Mutational analysis of a nanobody designed against a YdhG-like protein

The starting design is a nanobody that sits across two helical stretches and an adjoining loop of a bacterial YdhG-like domain-containing protein. All structures and outcomes here come from computation, with no affinity measured.

Target sequence: MKNAPVSTIDQYIRQAPREVQAKLKEMRAIIKSALPPETTEKISYQMPTFFLRGNLVHFAAFKNHIGFYPTPTGVSAFEKELEKYETSKGAIQFPFGKPLPAALIKRIVKYRASENLNKK

Starting design: EVQLVESGGGVVQPGGSLRLSCAASGSISSFDISAWYRQAPGKQRELVALIYDDGIILSADSVKGRFTISRVNAKDTVYLQMNSLRPEDTALYYCYMARARGLRQSAYWGQGTLVTVSS

This is the structural model for those sequences.
């Protein structure tokens, strides 16, 4: 069942399977809580995206997990804390069956905010 | 509901110092973010410095090494120490604080305190 292209994070979440919508809302709230008010939300790469002087982080729903995309530096800077998660160069998998690690997500988001705010 | 009141603004010569205070009407221990913003005439409001509840600080490049944000929960107050002031620092300075409780996000702004740097 393919819906119309989404332009907002609200639309993206509304089109996701009902059973994962609560976790997607939780992920959005965790990320937003760590960011200043000039941060904007948009869709990039067909994913929920936070923007602060550039693309900051993305996330998306997959069959069994949320994919979190804080860029390669956001993954490598937290390599030790991420040992128990499936990761790739620029992505982290958070299984739907486990609680979101809110404190870790906030730390990664704050790290990325510092990188973007310090770029020229 | 929390009210934020800024103070400490004024007129100072280039190279001078000022300390801004932002007093909250209630406990600030629950706020995730505390920050100072500024807006010069005809310009967009911009972040000056931000401090998280865990002590991590972010500062604008234009003020790094000159301005220091601090937060004292026991006094329900956030400060901005401004050193080596320049004419381009002239602006209305606003205090900002935000918190999240579950899915609910709350944000509060002060009314601002004016800083003028002129010779």
């Amino acid at each position: 069942m393919k819906n119309a292209p989404v332009s907002t994070i609200d639309q993206y979440i509304r089109q996701a399977p009902r059973e994962v919508q609560a976790k997607l809302k939780e992920m959005r709230a965790i990320i937003k809580s760590a960011l200043p008010p000039e941060t904007t939300e948009k869709i990039s790469y067909q994913m929920p995206t936070f923007f602060l002087r550039g693309n900051l982080v993305h996330f998306a729903a997959f069959k069994n997990h949320i994919g979190f995309y804080p860029t390669p530096t956001g993954v490598s800077a937290f390599e030790k804390e991420l040992e128990k998660y499936e990761t790739s160069k620029g992505a982290i998998q958070f299984p739907f069956g486990k609680p979101l690690p809110a404190a870790l997500i906030k730390r990664i988001v704050k790290y990325r905010a510092s990188e973007n705010l310090n770029k020229k | 509901e929390v009210q934020l009141v800024e103070s400490g603004g004024g007129v100072v010569q280039p190279g001078g110092s000022l300390r801004l205070s932002c007093a909250a009407s209630g406990s600030i221990s629950s706020f995730d973010i505390s920050a100072w913003y500024r807006q010069a005439p005809g310009k967009q409001r911009e972040l000056v410095a931000l401090i998280y509840d865990d002590g991590i600080i972010l500062s604008a490049d234009s003020v790094k090494g000159r301005f220091t944000i601090s937060r004292v929960n026991a006094k329900d107050t956030v400060y901005l120490q401004m050193n080596s002031l320049r004419p381009e620092d002239t602006a209305l300075y606003y205090c900002y604080m935000a918190r999240a409780r579950g899915l609910r996000q709350s944000a509060y702004w002060g009314q601002g305190t004016l800083v003028t740097v002129s010779s």

Numbering is sequential along each chain, without an antibody scheme. The binder's CDR2 lies mainly along the target helix carrying Lys110, Ser114 and Leu117, while CDR3 reaches the helical stretch around Ala29 and Lys32. The binder's Tyr37, Tyr96 and Trp109 gather around Pro37 in the target loop. Its Tyr37 also hydrogen-bonds to target Glu38, and its Lys64 to target Asn118. Every mutation is made in the binder and compared with the working design, the best sequence so far.

Trial 1 combines Ile33→Thr, Tyr52→Trp and Gly102→Tyr. Ile33 rests on target Leu35, and Gly102 grazes target Ala29. Tyr52 lies against the target's Ala34 and Lys110 and hydrogen-bonds to the Ala34 backbone. The variant is predicted to bind less strongly and is set aside. Trp52 keeps that bond, Thr33 bonds to the backbone of target Ser33, and Tyr102 grazes target Glu26. Binder Asp32 gains contacts, but the salt bridge from binder Asp54 to target Lys110 and the bond to target Asn118 disappear, which may outweigh the gains.

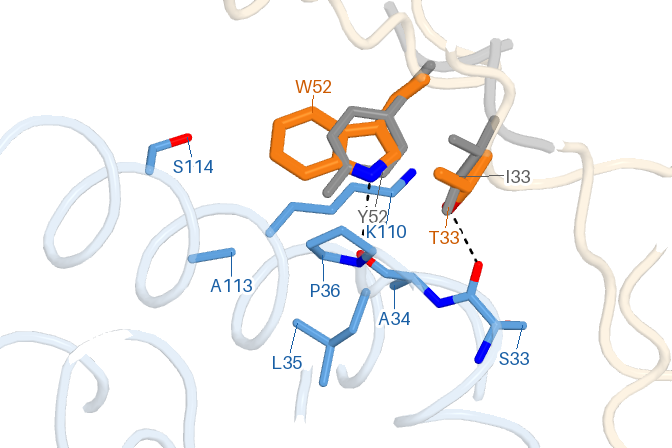
Tyr52→Trp and Ile33→Thr near target Ser33, Ala34, Leu35 and Lys110, with old side chains gray, new ones orange and target residues blue. Throughout, dashed lines are the polar contacts of just the one model drawn; the discussion ignores those that don't recur across predictions.

Trial 2 makes Tyr52→Phe, Gly102→Phe and Gln105→Thr. Gln105 leans on target Lys32 and hydrogen-bonds to the backbone of target Ala29. Introduced together, these mutations are a large predicted setback for binding. No reliable complex emerges. Phenylalanine lacks the hydroxyl of Tyr52 and threonine lacks the reach of Gln105, so both backbone bonds may be lost.

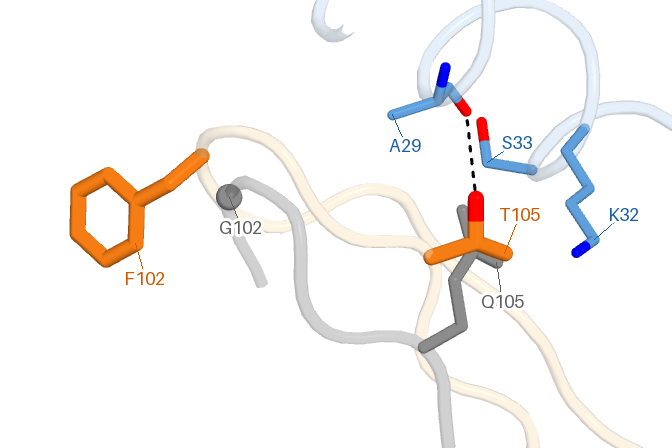
Gln105→Thr and Gly102→Phe with target Ala29, Lys32 and Ser33.

Trial 3 introduces Tyr52→Asp, Leu103→Asn and Gln105→Trp. Besides the two backbone-bonding residues, it replaces a CDR3 leucine that brushes the target's Lys25, Glu26 and Ala29. Should these changes be made, recognition of the target is expected to deteriorate sharply. The binder's placement becomes uncertain. Removing the ring at position 52 and adding bulk at 105 are both plausible causes.

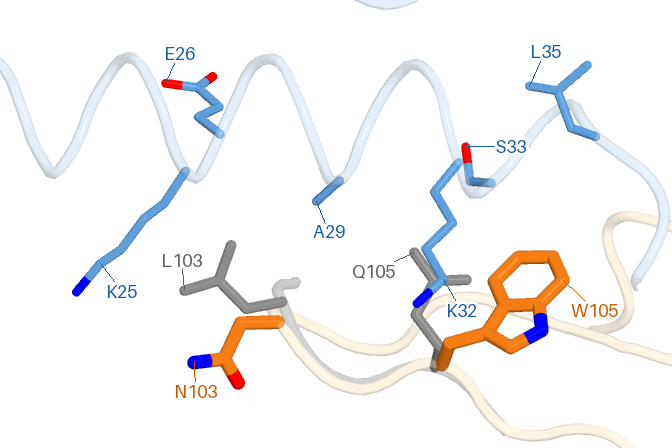
Gln105→Trp and Leu103→Asn, laid onto the earlier design's pose, near target Lys25, Glu26, Ala29 and Lys32.

Trial 4 tests Ser59→Arg, Tyr96→Lys and Leu103→Phe. Ser59 skims target Asn118, Tyr96 lies against target Pro37, and Leu103 is only lightly engaged. The combination leaves the nanobody a much weaker predicted binder, with no dependable binding position. A flexible, charged lysine may be a poor substitute for a ring against proline, although its effect is not isolated.

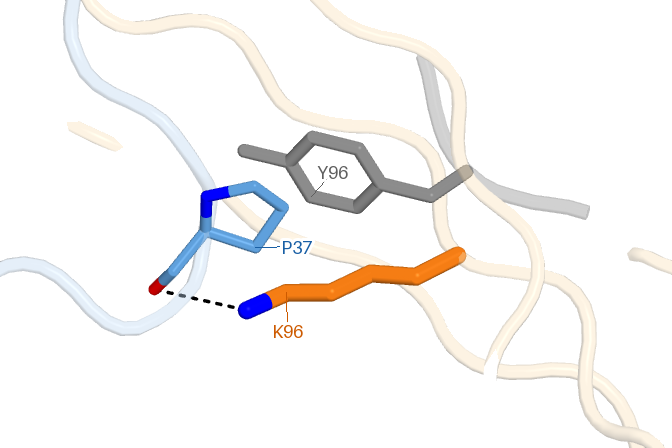
Tyr96→Lys beside target Pro37.

Trial 5 makes Ile56→Leu, Leu58→Ile and Gln105→Ile. Ile56 grazes target Lys110, Leu58 covers the target's Ser114 and Leu117, and Gln105 bonds to the backbone of target Ala29. In terms of predicted binding, this is a large improvement, and the variant becomes the working design. The two CDR2 positions keep their partners. Ile105 gives up the hydrogen bond and packs against the target's Ala29, Lys32 and Ser33, while binder Asp32 gains a salt bridge to target Lys106. A branched nonpolar side chain may suit this helix face, but credit belongs to the set.

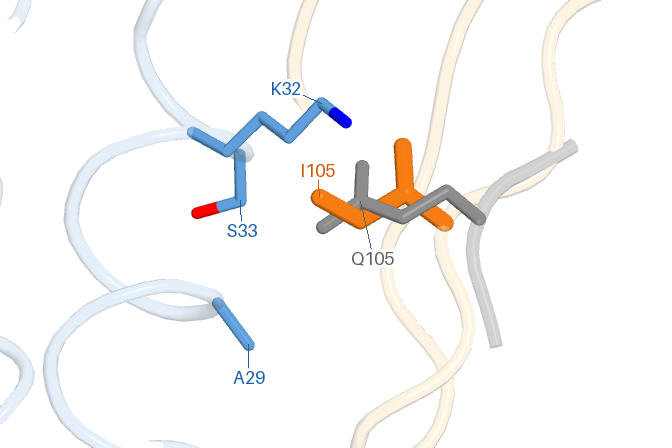
Gln105→Ile with target Ala29, Lys32 and Ser33.

Trial 6 makes Ser106→Tyr at a CDR3 position with no lasting target contact. The variant is predicted to bind more strongly and is carried forward. Tyr106 also stays clear of the target, while the binder loses its Asp32 salt bridge and the packing of Ile105 on target Ala29. The contacts do not explain the gain; an effect on loop shape is one possibility.

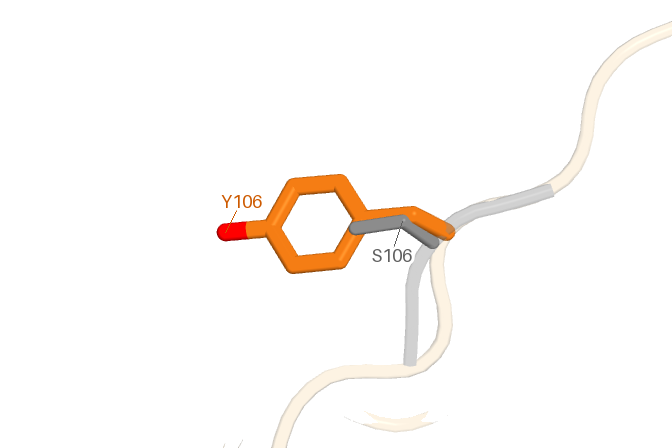
Ser106→Tyr, with no target residue close enough to be drawn.

Trial 7 tests Tyr52→Leu alone, replacing the ring that lies against the target's Ala34 and Lys110. Introduced into this binder, it is a major setback for predicted binding, and no credible complex forms. Leucine is nonpolar but offers neither a flat face nor a hydrogen-bond donor, suggesting that this site needs more than hydrophobic contact.

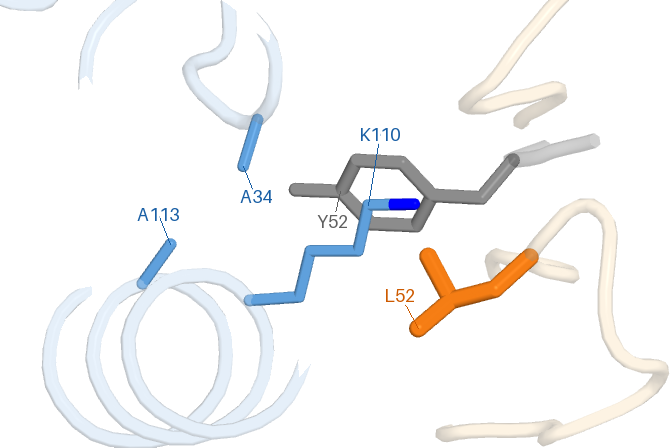
Tyr52→Leu with target Ala34, Lys110 and Ala113.

Trial 8 restores three starting residues through Leu56→Ile, Ile58→Leu and Tyr106→Ser. In the working design, Leu56 now rests on target Lys110, Ile58 covers the target's Ser114 and Leu117, and Tyr106 has no steady partner. With these reversions, recognition is expected to deteriorate greatly. Ile56 only grazes the lysine, and the other two positions show no change in contacts. Since Ile105 is still present, it appears insufficient to sustain the gains alone.

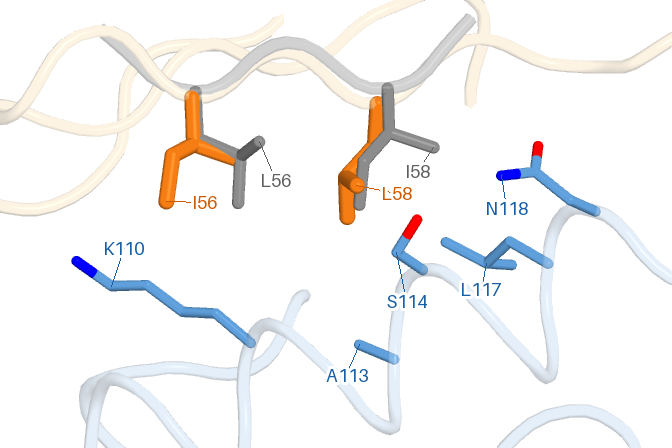
Ile58→Leu and Leu56→Ile near target Lys110, Ser114 and Leu117.

Trial 9 makes Ile105→Pro, where isoleucine packs against the target's Lys32 and Ser33. This leaves the nanobody a far weaker binder in the model. Pro105 retains only the lysine contact. Binder Asp32 regains its salt bridge to target Lys106, but Asp54 loses its own to target Lys110. Proline's short, rigid ring may cover less of the helix and distort CDR3.

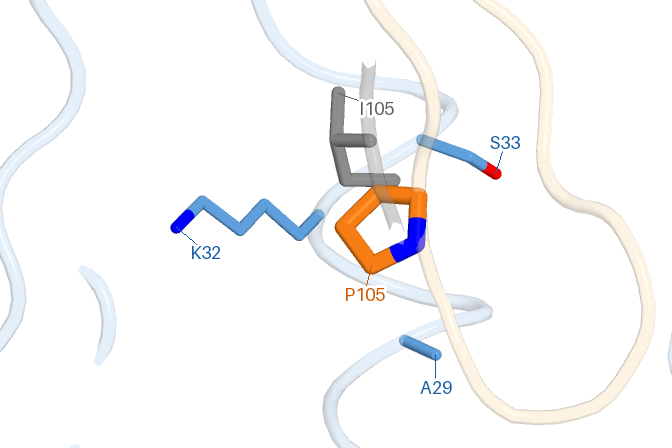
Ile105→Pro with target Ala29, Lys32 and Ser33.

Trial 10 combines Tyr52→Arg, Ile58→Ala and Tyr96→Arg, altering residues that meet the target at Ala34 and Lys110, at Ser114 and Leu117, and at Pro37, respectively. For predicted binding, this is a long step backward from the working design. The complex is no longer well defined. Several packing surfaces change at once, and Arg52 may also be repelled by target Lys110.

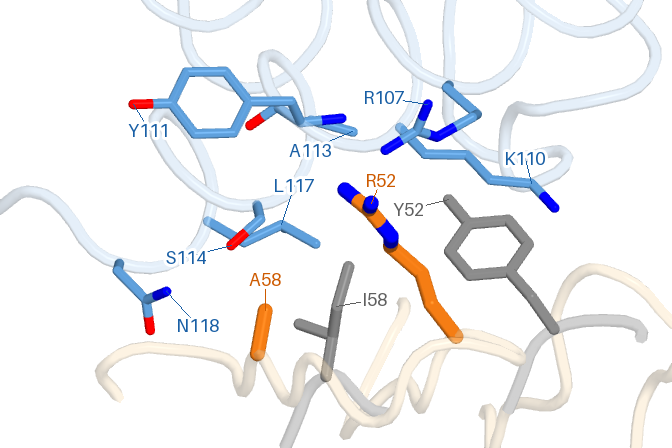
Tyr52→Arg and Ile58→Ala near target Arg107, Lys110, Ser114 and Leu117.

Trial 11 introduces Asp54→Arg, Ala100→Tyr and Leu103→Asn. Asp54 forms a salt bridge with target Lys110, Ala100 brushes target Ser33, and Leu103 now rests on target Lys25. The variant is expected to bind much less strongly, and its placement cannot be trusted. Reversing the charge opposite the lysine is a likely contributor, although the CDR3 changes could also matter.

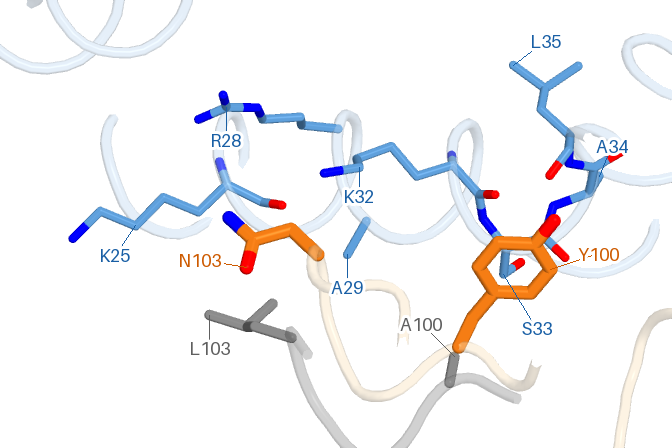
Ala100→Tyr and Leu103→Asn, laid onto the earlier design's pose, near target Lys25, Ala29 and Ser33.

Trial 12 tests Tyr96→Glu, replacing a ring that contacts target Pro37. On its own, this mutation is a severe setback for computed binding and yields no reliable arrangement. Aromatic rings pack well against proline, whereas a carboxylate is costly to bury there and may be repelled by target Glu38.

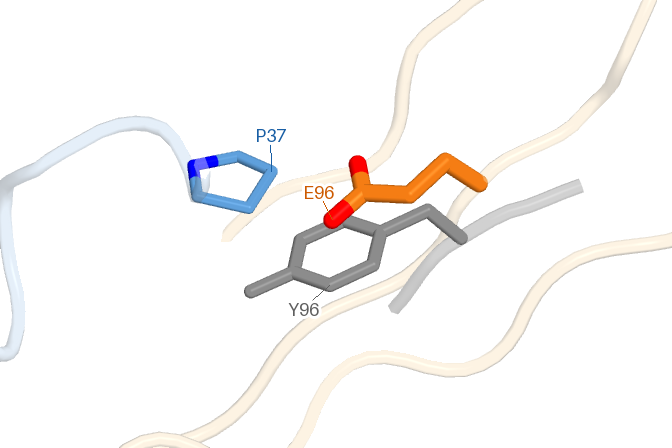
Tyr96→Glu beside target Pro37.

Trial 13 makes Tyr52→Trp alone, at the residue that bonds to the backbone of target Ala34. Should this mutation be made, recognition is predicted to continue essentially unaltered, so the working design keeps tyrosine. Trp52 preserves the bond and lies against the target's Lys110 and Ala113, while binder Asp32 pairs with target Lys106. An aromatic ring with a donor seems to be the shared requirement. The loss in trial 1 may therefore stem from the accompanying mutations, although the background differs.

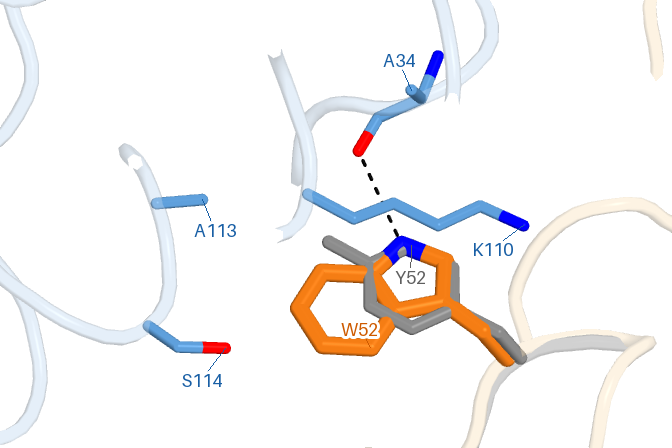
Tyr52→Trp with target Ala34, Lys110, Ala113 and Ser114.

Trial 14 makes Ala98→Ser at a CDR3 residue with no consistent target partner. It leaves the nanobody a stronger predicted binder and is adopted into the working design. Ser98 makes no steady target contact either, so the interface offers no direct explanation. The added hydroxyl might help organize the loop.

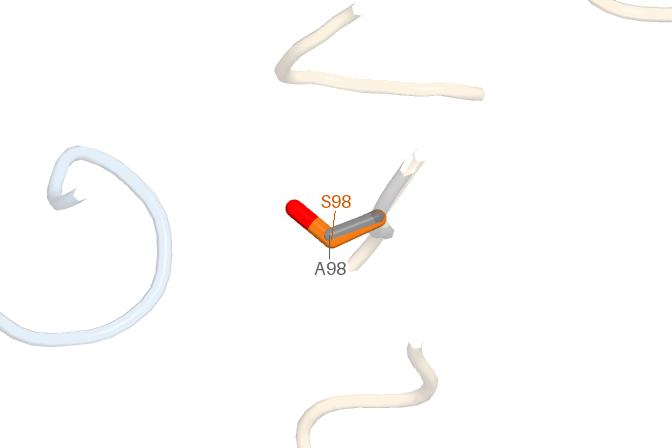
Ala98→Ser, with no target residue near enough to be drawn.

Trial 15 combines Leu50→Ala, Tyr96→Phe and Leu103→Gly. Leu50 rests on target Pro36, Tyr96 on target Pro37, and Leu103 on the target's Lys25 and Glu26. In terms of modelled binding, this is a large step backward, with no convincing complex. Trimming both leucines probably removes useful packing, but this trial cannot apportion the loss.

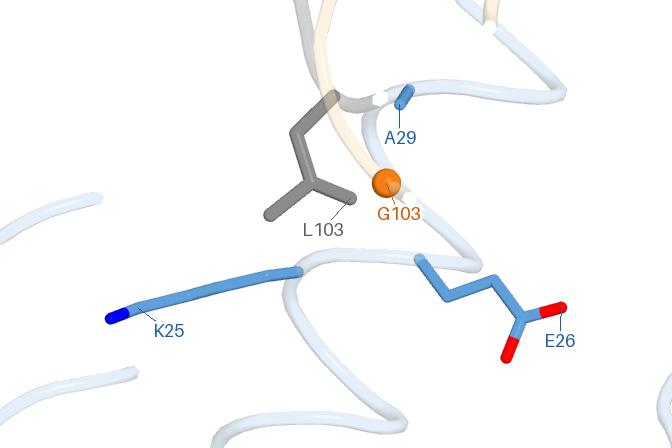
Leu103→Gly with target Lys25, Glu26 and Ala29.

Trial 16 tests Asp32→Tyr, Ser34→Met and Ile58→Leu. Asp32 grazes the target's Ser33 and Lys106, Ser34 has no steady partner, and Ile58 covers the target's Ser114 and Leu117. The variant is predicted to bind less strongly and is not retained. Tyr32 and Met34 add no new contact, and Leu58 keeps target Ser114 but loses Leu117. Isoleucine may fit better here, although leucine reaches both residues in earlier designs and the CDR1 changes could contribute.

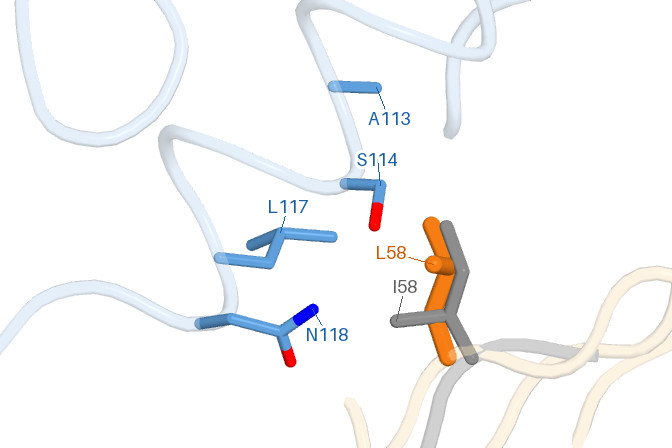
Ile58→Leu with target Ala113, Ser114, Leu117 and Asn118.

Trial 17 makes Tyr96→Phe, removing the hydroxyl from the ring beside target Pro37. Introduced into this binder, it is a neutral change for predicted binding, and tyrosine stays. Phe96 maintains the proline contact, suggesting that the ring is what matters. The loss in trial 15 thus more likely involves one or both leucines.

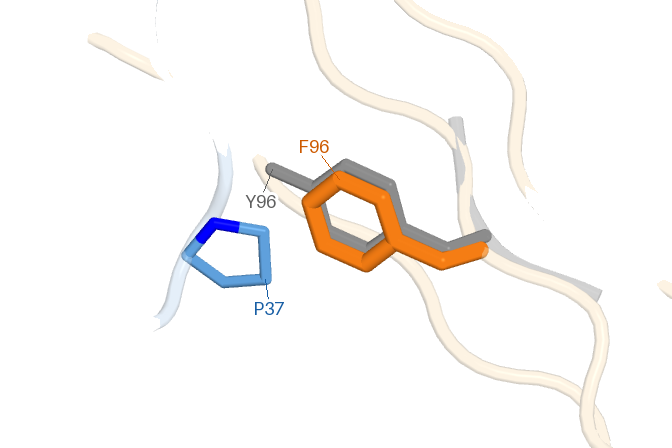
Tyr96→Phe beside target Pro37.

Trial 18 tests Leu50→Glu, where leucine lies against target Pro36. Should it be made, recognition is expected to deteriorate markedly. The binder finds no well-defined position, probably because a charged group replaces nonpolar packing against the proline.

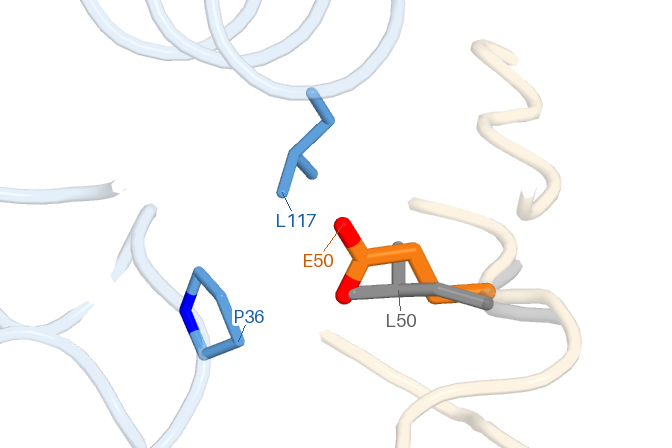
Leu50→Glu with target Pro36 and Leu117.

The best design overall is that of trial 14, carrying Ile56→Leu, Leu58→Ile, Ala98→Ser, Gln105→Ile and Ser106→Tyr. It is predicted to bind far better than the starting design, and its interface is modelled with confidence.

Final design: EVQLVESGGGVVQPGGSLRLSCAASGSISSFDISAWYRQAPGKQRELVALIYDDGLIISADSVKGRFTISRVNAKDTVYLQMNSLRPEDTALYYCYMSRARGLRIYAYWGQGTLVTVSS

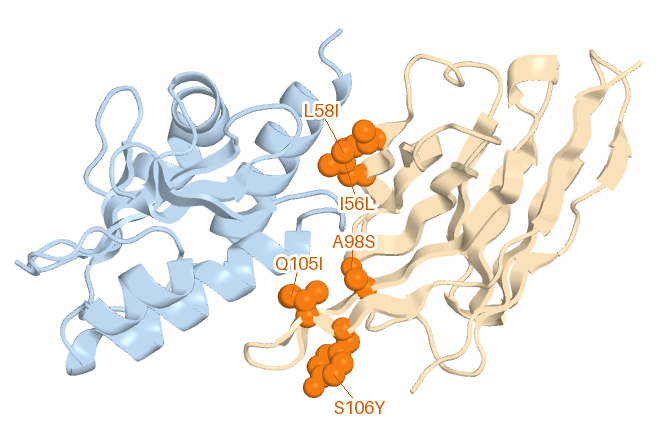
The whole final complex, with the target pale blue, the binder pale orange and side chains that differ from the start as orange spheres.

Against this target, the predictions favor nonpolar cover for the loop prolines: leucine at binder position 50 for target Pro36, and tyrosine or phenylalanine at 96 for target Pro37, supported by the binder's untested Tyr37 and Trp109. Position 52 is best filled by tyrosine or tryptophan, which can both pack on target Lys110 and bond to the backbone of target Ala34. In the final model, the binder's Asp53 and Asp54 pair with that lysine and Leu56 rests against it.

The predictions also favor aliphatic side chains along the helices, with binder Ile58 on the target's Ser114 and Leu117, Leu103 on its Lys25 and Glu26, and Ile105 on its Lys32 and Ser33, though these preferences rest largely on combined mutations. Binder Ser98 and Tyr106 are predicted to help without steady target contact. The clearest changes to avoid are glutamate at 50 or 96, leucine at 52 and proline at 105. Positive charge facing target Lys110 or Pro37 also looks unfavorable, but is tested only alongside other mutations.